The starting design is an antibody Fv modelled against a luciferase-like monooxygenase family protein from Actinomycetes, possibly just one domain of it. It sits across a patch of helices and neighbouring loops. The effects below, like the structures, come from computational assessment of the interface, with no experiments behind them.

Target: MGESKLNRYGVWKGGPVTPEQARTIEDLGYGSVWVGGVFTADLAYVEPLLAVTENLTVASGIVNIWTSPVDEIAAAFHRIEAAYPGRFLLGVGAGHPEASAEYRKPYDALVEYLDGLDAAGVPKERRVLAALGPRC

Starting design: VH: EVQLVESGGGLVQPGGSLRLSCAASGYTVSNHATHWVRQAPGKGLEWVGYNKQSKGSSNYNEKFKGRFTISSDKSKNTAYLQMNSLRAEDTAVYYCSRGYGRALFDYWGQGTLVTVSS VL: DIQMTQSPSSLSASVGDRVTITCRASQAVYISLAWYQQKPGKAPKLLIYSASYLQTGVPSRFSGSGSGTDFTLTISSLQPEDFATYYCQEYRSSPWTFGQGTKVEIK

Here is the predicted structure of the unmutated complex.
Amino acid sequence: MGESKLNRYGVWKGGPVTPEQARTIEDLGYGSVWVGGVFTADLAYVEPLLAVTENLTVASGIVNIWTSPVDEIAAAFHRIEAAYPGRFLLGVGAGHPEASAEYRKPYDALVEYLDGLDAAGVPKERRVLAALGPRC
Amino acid sequence: EVQLVESGGGLVQPGGSLRLSCAASGYTVSNHATHWVRQAPGKGLEWVGYNKQSKGSSNYNEKFKGRFTISSDKSKNTAYLQMNSLRAEDTAVYYCSRGYGRALFDYWGQGTLVTVSS
Amino acid sequence: DIQMTQSPSSLSASVGDRVTITCRASQAVYISLAWYQQKPGKAPKLLIYSASYLQTGVPSRFSGSGSGTDFTLTISSLQPEDFATYYCQEYRSSPWTFGQGTKVEIK
């Protein structure tokens, strides 16, 4: 079988990914899965996907900065990293602020959020900015 | 059709050595962590260690450090447990399992019995 | 090392009964907990992973719950083929450790 040439590619899904789907994505040779849709700040959906895969990277696509407190997301990142080093990418973005109790300009809010992640020790190379990510 | 078949168990004297084999089919053994778990007669399960050849990584229960070594042979799609300086308390059924890197064991072999006795 | 303690050590139950087995970790494992079934003379079989996720092919009468240190395996309606020993296992930190087992006898 050898290494699959698909390992440089990821799969994006606009909604929940099951552990069985994560296994299938890895078995097909993909290197990553990007999970869209509604997230909770504890990122509890992530570990079940990593538990049943060997090398697959799971990425949030995306964490909404308006509804996901930076400290909770950072804590979840470190929890996942401790158990599965190098296998989670944190996608973050401004999204739509209609559910937020406090509205701010998207750019300023995103910069402040990223500063919070810096302060909480989330490495820059483990983040992806959702301004360029999927909106579908 | 992931399958794992252990072999190489048997009777060995204290202080002796034995190499167990874990023949795998349905996947490439060097690309996965291979774990060994043992069970003494009438007792519970005890993790021995793992090796993942493709990443050059291994980890062992401290209890066995220095006496047991896990390896694999890609050309035979087989993992091995080399056991040295065997003691009576090493008497157990030894299972190999395909685990993920954090030791979740979804496929197991049938086990092979090792008896360490004079 | 994390110690996993199961309760009870054994139980007897009738076909159709609801059976509950508990597992306590000496340190928090979040949801990195699995349950295995082992029948005499056979290898363990994975039932539940990540505390509550059912392994493919496992009957839906099995369920798991818990987070942190306290976990439960439930068999909603015990069947004759469920006679076995059940083990919990943490996979948060090496060395990976198992509970001592719970023997379920059908009677």

H: and L: mark the binder's heavy and light chains, and unprefixed residues belong to the target. Numbering runs sequentially along each chain rather than following an antibody scheme.

In CDR-H3, H:Tyr100 lies across Arg23 and the stretch from Ala51 to Glu54, while H:Asp106 forms a salt bridge with Arg23. H:Lys52 and the backbone of H:Gly101 engage Glu54. The light chain covers the nonpolar helical residues Pro19, Pro48, Ala51 and Val52. This design is the first baseline.

Round 1 tries H:Gly101Ala/L:Tyr49Arg, and predicted affinity falls sharply. No reliable pose emerges, so any explanation rests on the old contacts. A methyl group may disturb the backbone hydrogen bond from H:Gly101 to Glu54, and a charged arginine seems a poor replacement for the framework tyrosine covering Pro19 and Val52.

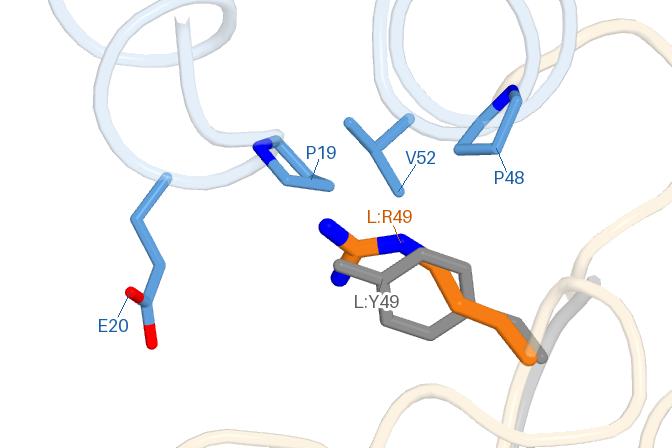
L:Tyr49Arg laid onto the baseline pose near Pro19 and Val52, with the old side chain gray, the new one orange and target residues blue. Only one of the repeated predictions is pictured each time, with dashes for its possible hydrogen bonds; the text follows the consensus of the predictions, so the two can differ.

In round 2, H:Lys52Tyr/H:Lys55Ala/H:Tyr100Arg/H:Asp106Trp ranks far lower, again without a dependable pose. These substitutions remove the charges that pair with Glu54 and Arg23, the lysines that hydrogen bond to Asn55, and a broadly packed ring. Their individual costs cannot be separated.

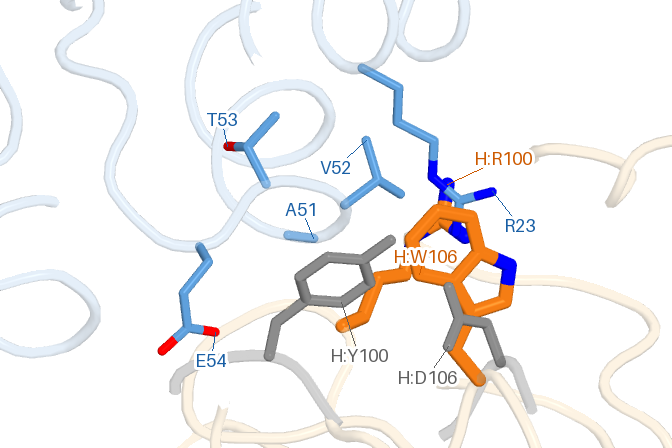
H:Tyr100Arg/H:Asp106Trp laid onto the baseline pose beside Arg23 and Ala51 through Glu54.

Round 3, H:Asn31Lys/H:Lys52Arg/L:Ser50Arg/L:Tyr91Asn, is expected to be a much weaker binder. The model cannot place it with confidence. H:Asn31 only grazes Glu54 and Asn55, and H:Lys52Arg keeps its charge, so I suspect the light chain more. There, a long charged side chain replaces the small serine against Pro48, and the ring resting on Ala51 disappears.

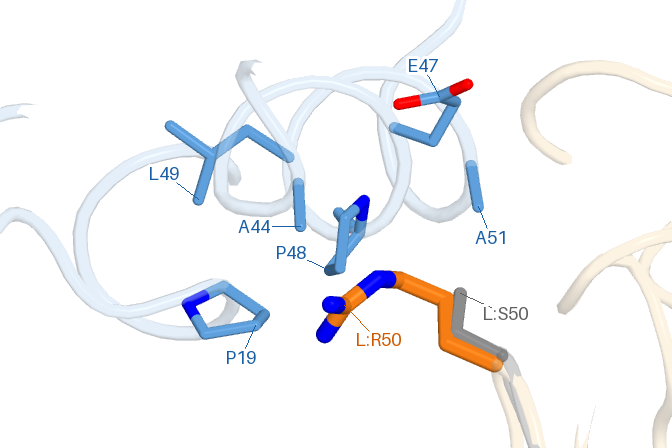
L:Ser50Arg laid onto the baseline pose near Glu47, Pro48 and Ala51.

With H:Tyr100Met/H:Asp106Ser in round 4, predicted affinity rises. Methionine packs against only Arg23 and Val52, and serine gives up the Arg23 salt bridge. H:Lys52 also loses its packing on Glu54, and H:Gly101 its hydrogen bond. In exchange, H:His32 hydrogen bonds to Glu54, and L:Arg92 packs against Arg79 and bonds to its backbone. The substituted sites alone don't explain the gain, but a flexible methionine may let the Fv settle differently. This becomes the baseline.

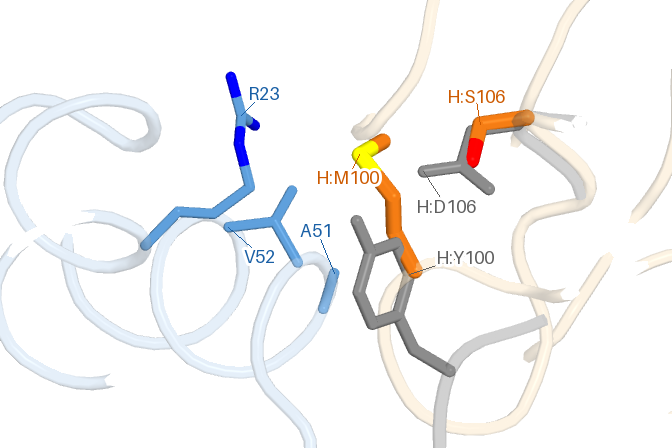
H:Tyr100Met/H:Asp106Ser near Arg23, Ala51 and Val52, with the old binder laid onto the new pose.

Round 5 introduces H:His32Arg/H:Ser106Glu/L:Tyr49His, which is expected to enhance affinity. Glutamate restores a salt bridge to Arg23, a plausible source of the gain. L:His49 keeps a flat ring against Pro19 and Val52. H:Arg32 gives up histidine's hydrogen bond and only brushes Asp27 and Glu54 in this model. All three substitutions carry forward.

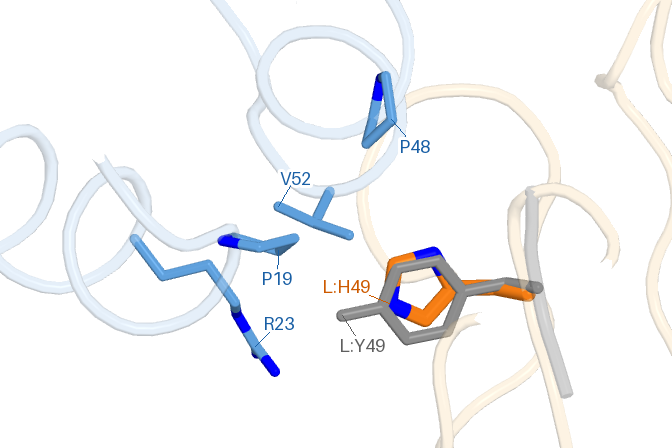
L:Tyr49His among Pro19, Arg23, Pro48 and Val52.

For round 6, H:Leu104Gly/H:Glu106Trp/L:His49Val/L:Tyr53Val, predicted affinity is far lower. No trustworthy pose is found. Glycine removes the leucine side chain from Ala51, tryptophan cannot form the Arg23 salt bridge, and short valines replace the rings over Pro19, Pro48 and Val52. Being hydrophobic may not be enough here without the reach and flat face of a ring.

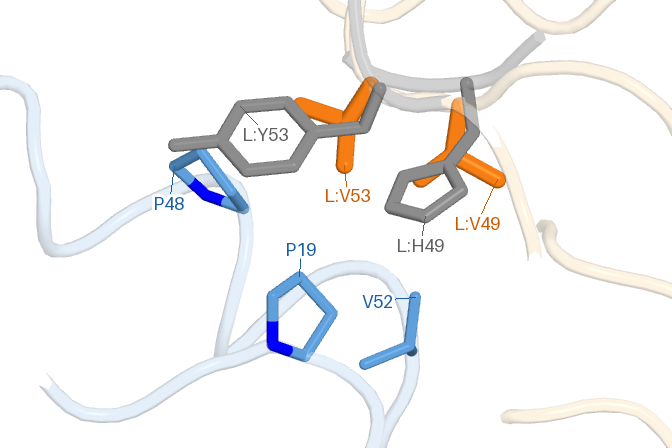
L:Tyr53Val/L:His49Val beside Pro19, Pro48 and Val52.

Round 7's H:Met100Arg/L:His49Tyr/L:Ser93Gly/L:Trp96Tyr ranks much lower. Yet H:Arg100 forms salt bridges with Glu26 and Asp27 and hydrogen bonds to the backbones of Arg23 and Val52. L:Tyr49 keeps the Pro19 and Val52 contacts and adds Arg23. On the other side, H:Arg100 brings positive charge close to Arg23, and L:Arg92 loses its bond to Arg79. L:93 and L:96 make no lasting target contact before or after, though they could affect loop shape. The contacts don't fully account for so large a drop.

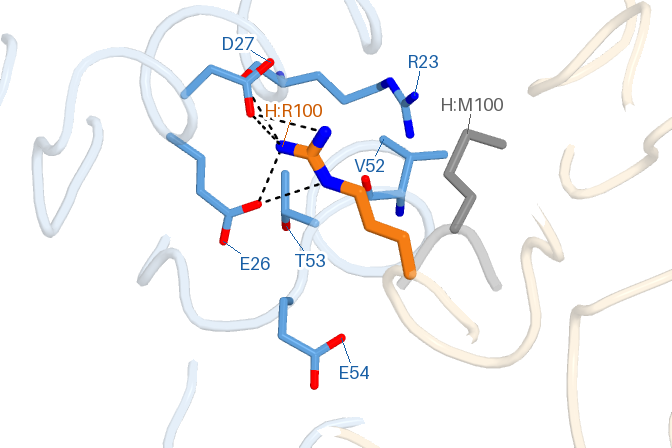
H:Met100Arg among Arg23, Glu26, Asp27 and Val52 through Glu54.

In round 8, L:Ser50Arg/L:Tyr53Leu is expected to reduce affinity greatly. The pose becomes uncertain. Both original CDR-L2 residues pack against Pro48, and the tyrosine also covers Pro19. Aromatic rings stack well on prolines, which leucine cannot imitate. Arginine may also be too bulky at L:50, although neither this round nor round 3 tests it alone.

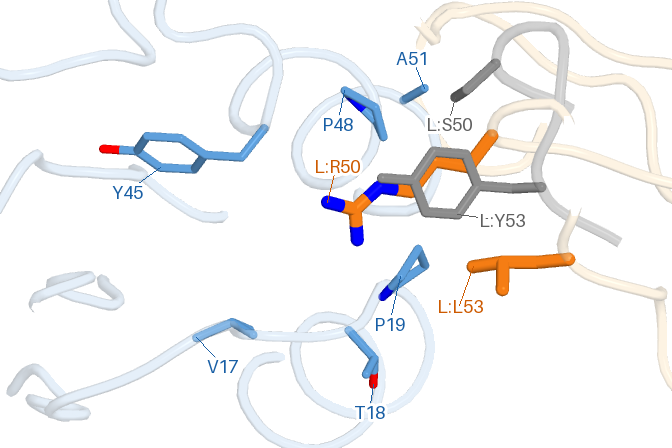
L:Ser50Arg/L:Tyr53Leu near Pro19, Tyr45, Pro48 and Ala51.

Round 9 makes H:Leu104Met/L:Ser32Val, and predicted affinity drops steeply. There is no convincing pose to inspect. The leucine packs on Ala51 and the serine hardly reaches Tyr84, which does little to explain such a loss from mild substitutions. Leucine's branched shape may matter, or valine may crowd CDR-L1.

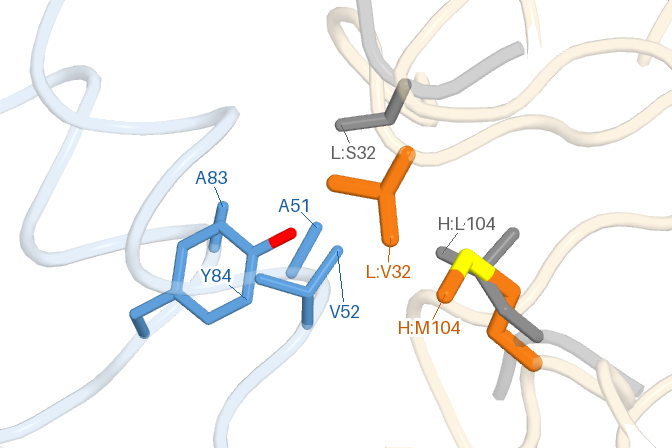
H:Leu104Met/L:Ser32Val near Ala51, Val52, Ala83 and Tyr84.

L:His49Ser/L:Tyr91Val, in round 10, is expected to be a far weaker binder. Serine loses Pro19 and just skims Val52, while valine no longer holds Ala51. The bond from L:Arg92 to the Arg79 backbone goes too. Shrinking both rings probably leaves the nonpolar patch poorly covered.

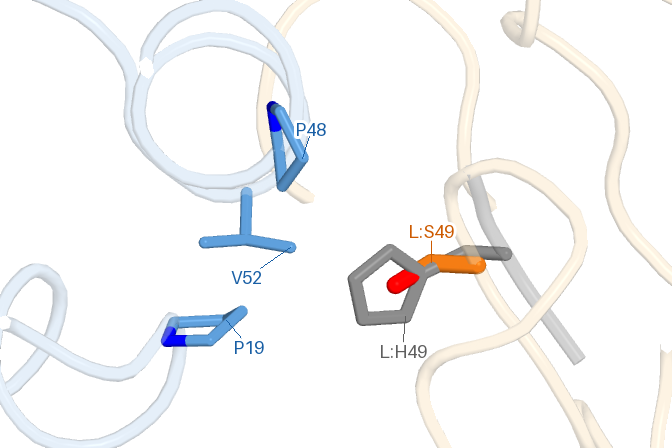
L:His49Ser beside Pro19, Pro48 and Val52.

Round 11 combines H:Lys55His/H:Gly99Ser/H:Arg102Pro/L:Tyr30Trp, and predicted affinity is higher. In the baseline, L:Tyr30 packs only against Arg79. The larger tryptophan also reaches Asp42, Ala44 and Glu47, and hydrogen bonds to Glu47. H:Pro102 keeps arginine's packing on Tyr84 but loses its bond to the Ala83 backbone. H:55 has no steady contact with either side chain, and H:99 stays at the fringe of Glu54. Tryptophan is the likeliest contributor, though it is not tested separately. All four enter the baseline.

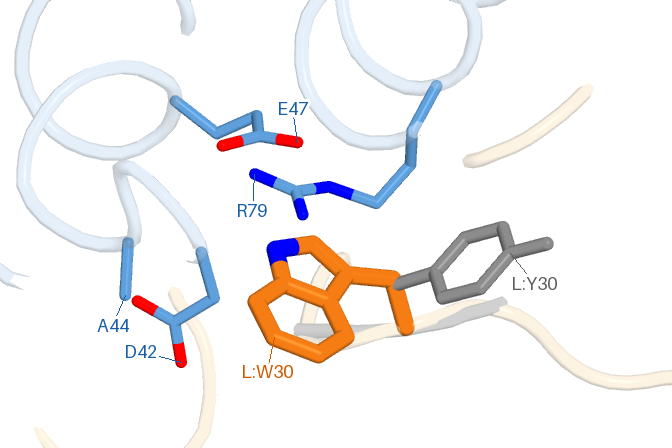
L:Tyr30Trp among Asp42, Ala44, Glu47 and Arg79.

With H:Arg32Tyr/H:Met100Arg in round 12, predicted affinity falls. In the current baseline H:Arg32 forms a salt bridge with Glu54, and tyrosine preserves only the packing. H:Arg100 keeps methionine's contacts and pairs with Glu20, but again sits close to Arg23. The lost bridge and the charge repulsion may together outweigh the new pairing.

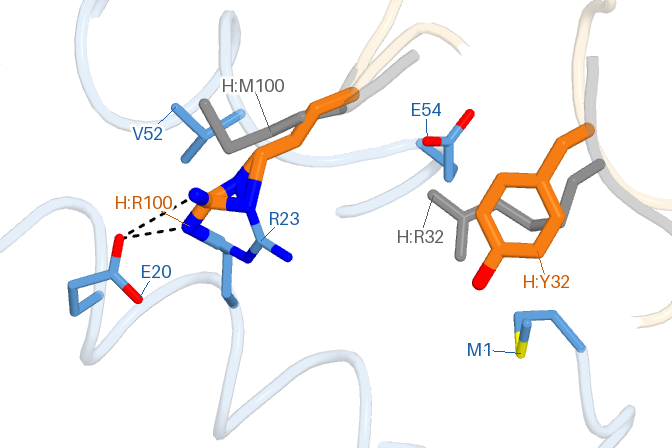
H:Met100Arg/H:Arg32Tyr near Glu20, Arg23, Val52 and Glu54.

Round 13, L:Ile31Leu/L:Ser32Asp, leaves predicted affinity about the same. Leucine packs on Pro48 as isoleucine does, and aspartate packs against Tyr84 and hydrogen bonds to it. L:Arg92 gains a salt bridge with Glu47 but also comes near the positive charge of Arg79. That repulsion, or the cost of stripping water from aspartate, may cancel the gains. The baseline stays.

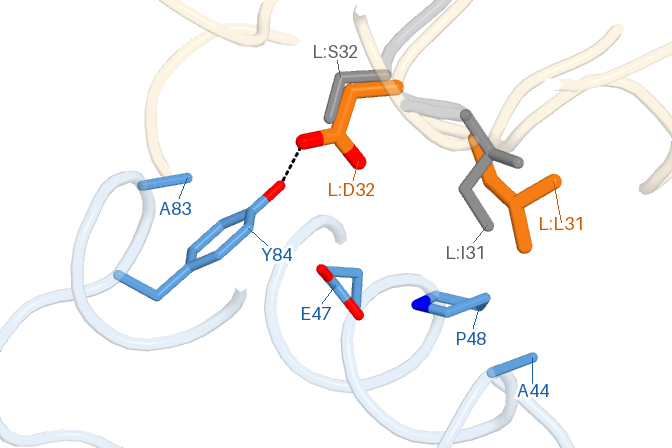
L:Ile31Leu/L:Ser32Asp near Glu47, Pro48 and Tyr84.

In round 14, H:Arg32Phe/H:Gly101Ala ranks far lower. No well-defined pose results. Both original residues hold Glu54 in the baseline, one by a salt bridge and the other by a restored backbone hydrogen bond. Phenylalanine cannot pair with the acid, and alanine may restrict a loop conformation that glycine allows. That would fit round 1, though alanine is never tried alone.

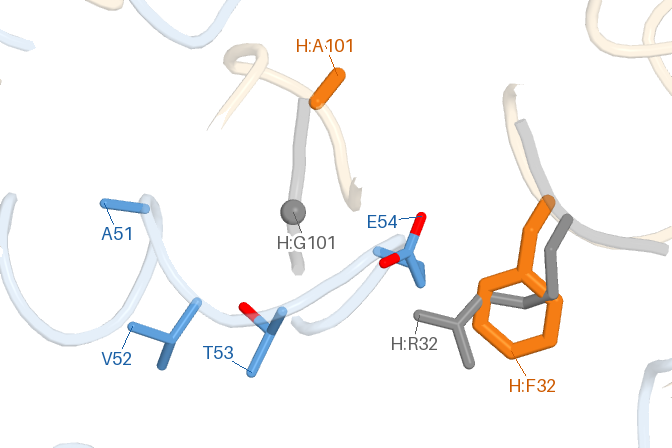
H:Gly101Ala/H:Arg32Phe laid onto the baseline pose beside Ala51 through Glu54.

The best design overall is the one from round 11, which has a confidently modelled interface and is expected to be a much stronger binder than the start. It carries H:His32Arg/H:Lys55His/H:Gly99Ser/H:Tyr100Met/H:Arg102Pro/H:Asp106Glu and L:Tyr30Trp/L:Tyr49His.

Final design: VH: EVQLVESGGGLVQPGGSLRLSCAASGYTVSNRATHWVRQAPGKGLEWVGYNKQSHGSSNYNEKFKGRFTISSDKSKNTAYLQMNSLRAEDTAVYYCSRSMGPALFEYWGQGTLVTVSS VL: DIQMTQSPSSLSASVGDRVTITCRASQAVWISLAWYQQKPGKAPKLLIHSASYLQTGVPSRFSGSGSGTDFTLTISSLQPEDFATYYCQEYRSSPWTFGQGTKVEIK

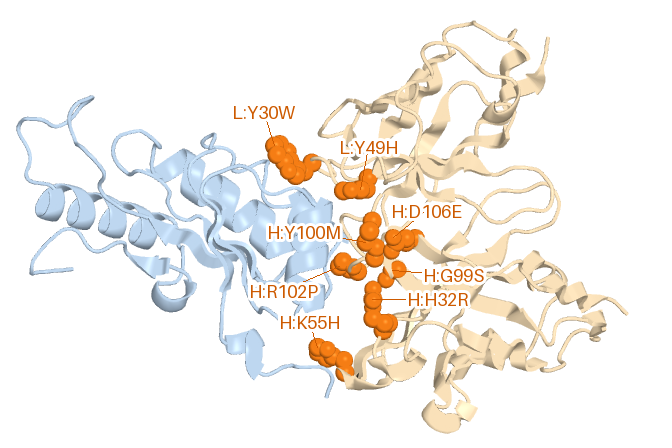
The whole final complex, with the target pale blue, the binder pale orange and side chains that differ from the start shown as orange spheres.

For this target, the predictions favor close coverage of the nonpolar patch formed by Pro19, Pro48, Ala51 and Val52. That means rings at L:49, L:53 and L:91, a small serine at L:50, isoleucine or leucine at L:31, and leucine at H:104. Around the patch, they favor glutamate at H:106 and neutral methionine at H:100 beside Arg23, with arginine at H:32 and glycine at H:101 for Glu54. On the other flank, tryptophan at L:30 spans Asp42, Ala44, Glu47 and Arg79, L:Arg92 bonds to the Arg79 backbone, and H:Pro102 rests on Tyr84.

Since every substitution is tested in a group, the cautions are inferences. The predictions argue against shrinking the light-chain rings, placing arginine at L:49, L:50 or H:100, putting tryptophan at H:106, or adding a side chain at H:101. New salt bridges and hydrogen bonds do not by themselves raise predicted affinity, particularly when they come with like charges close together.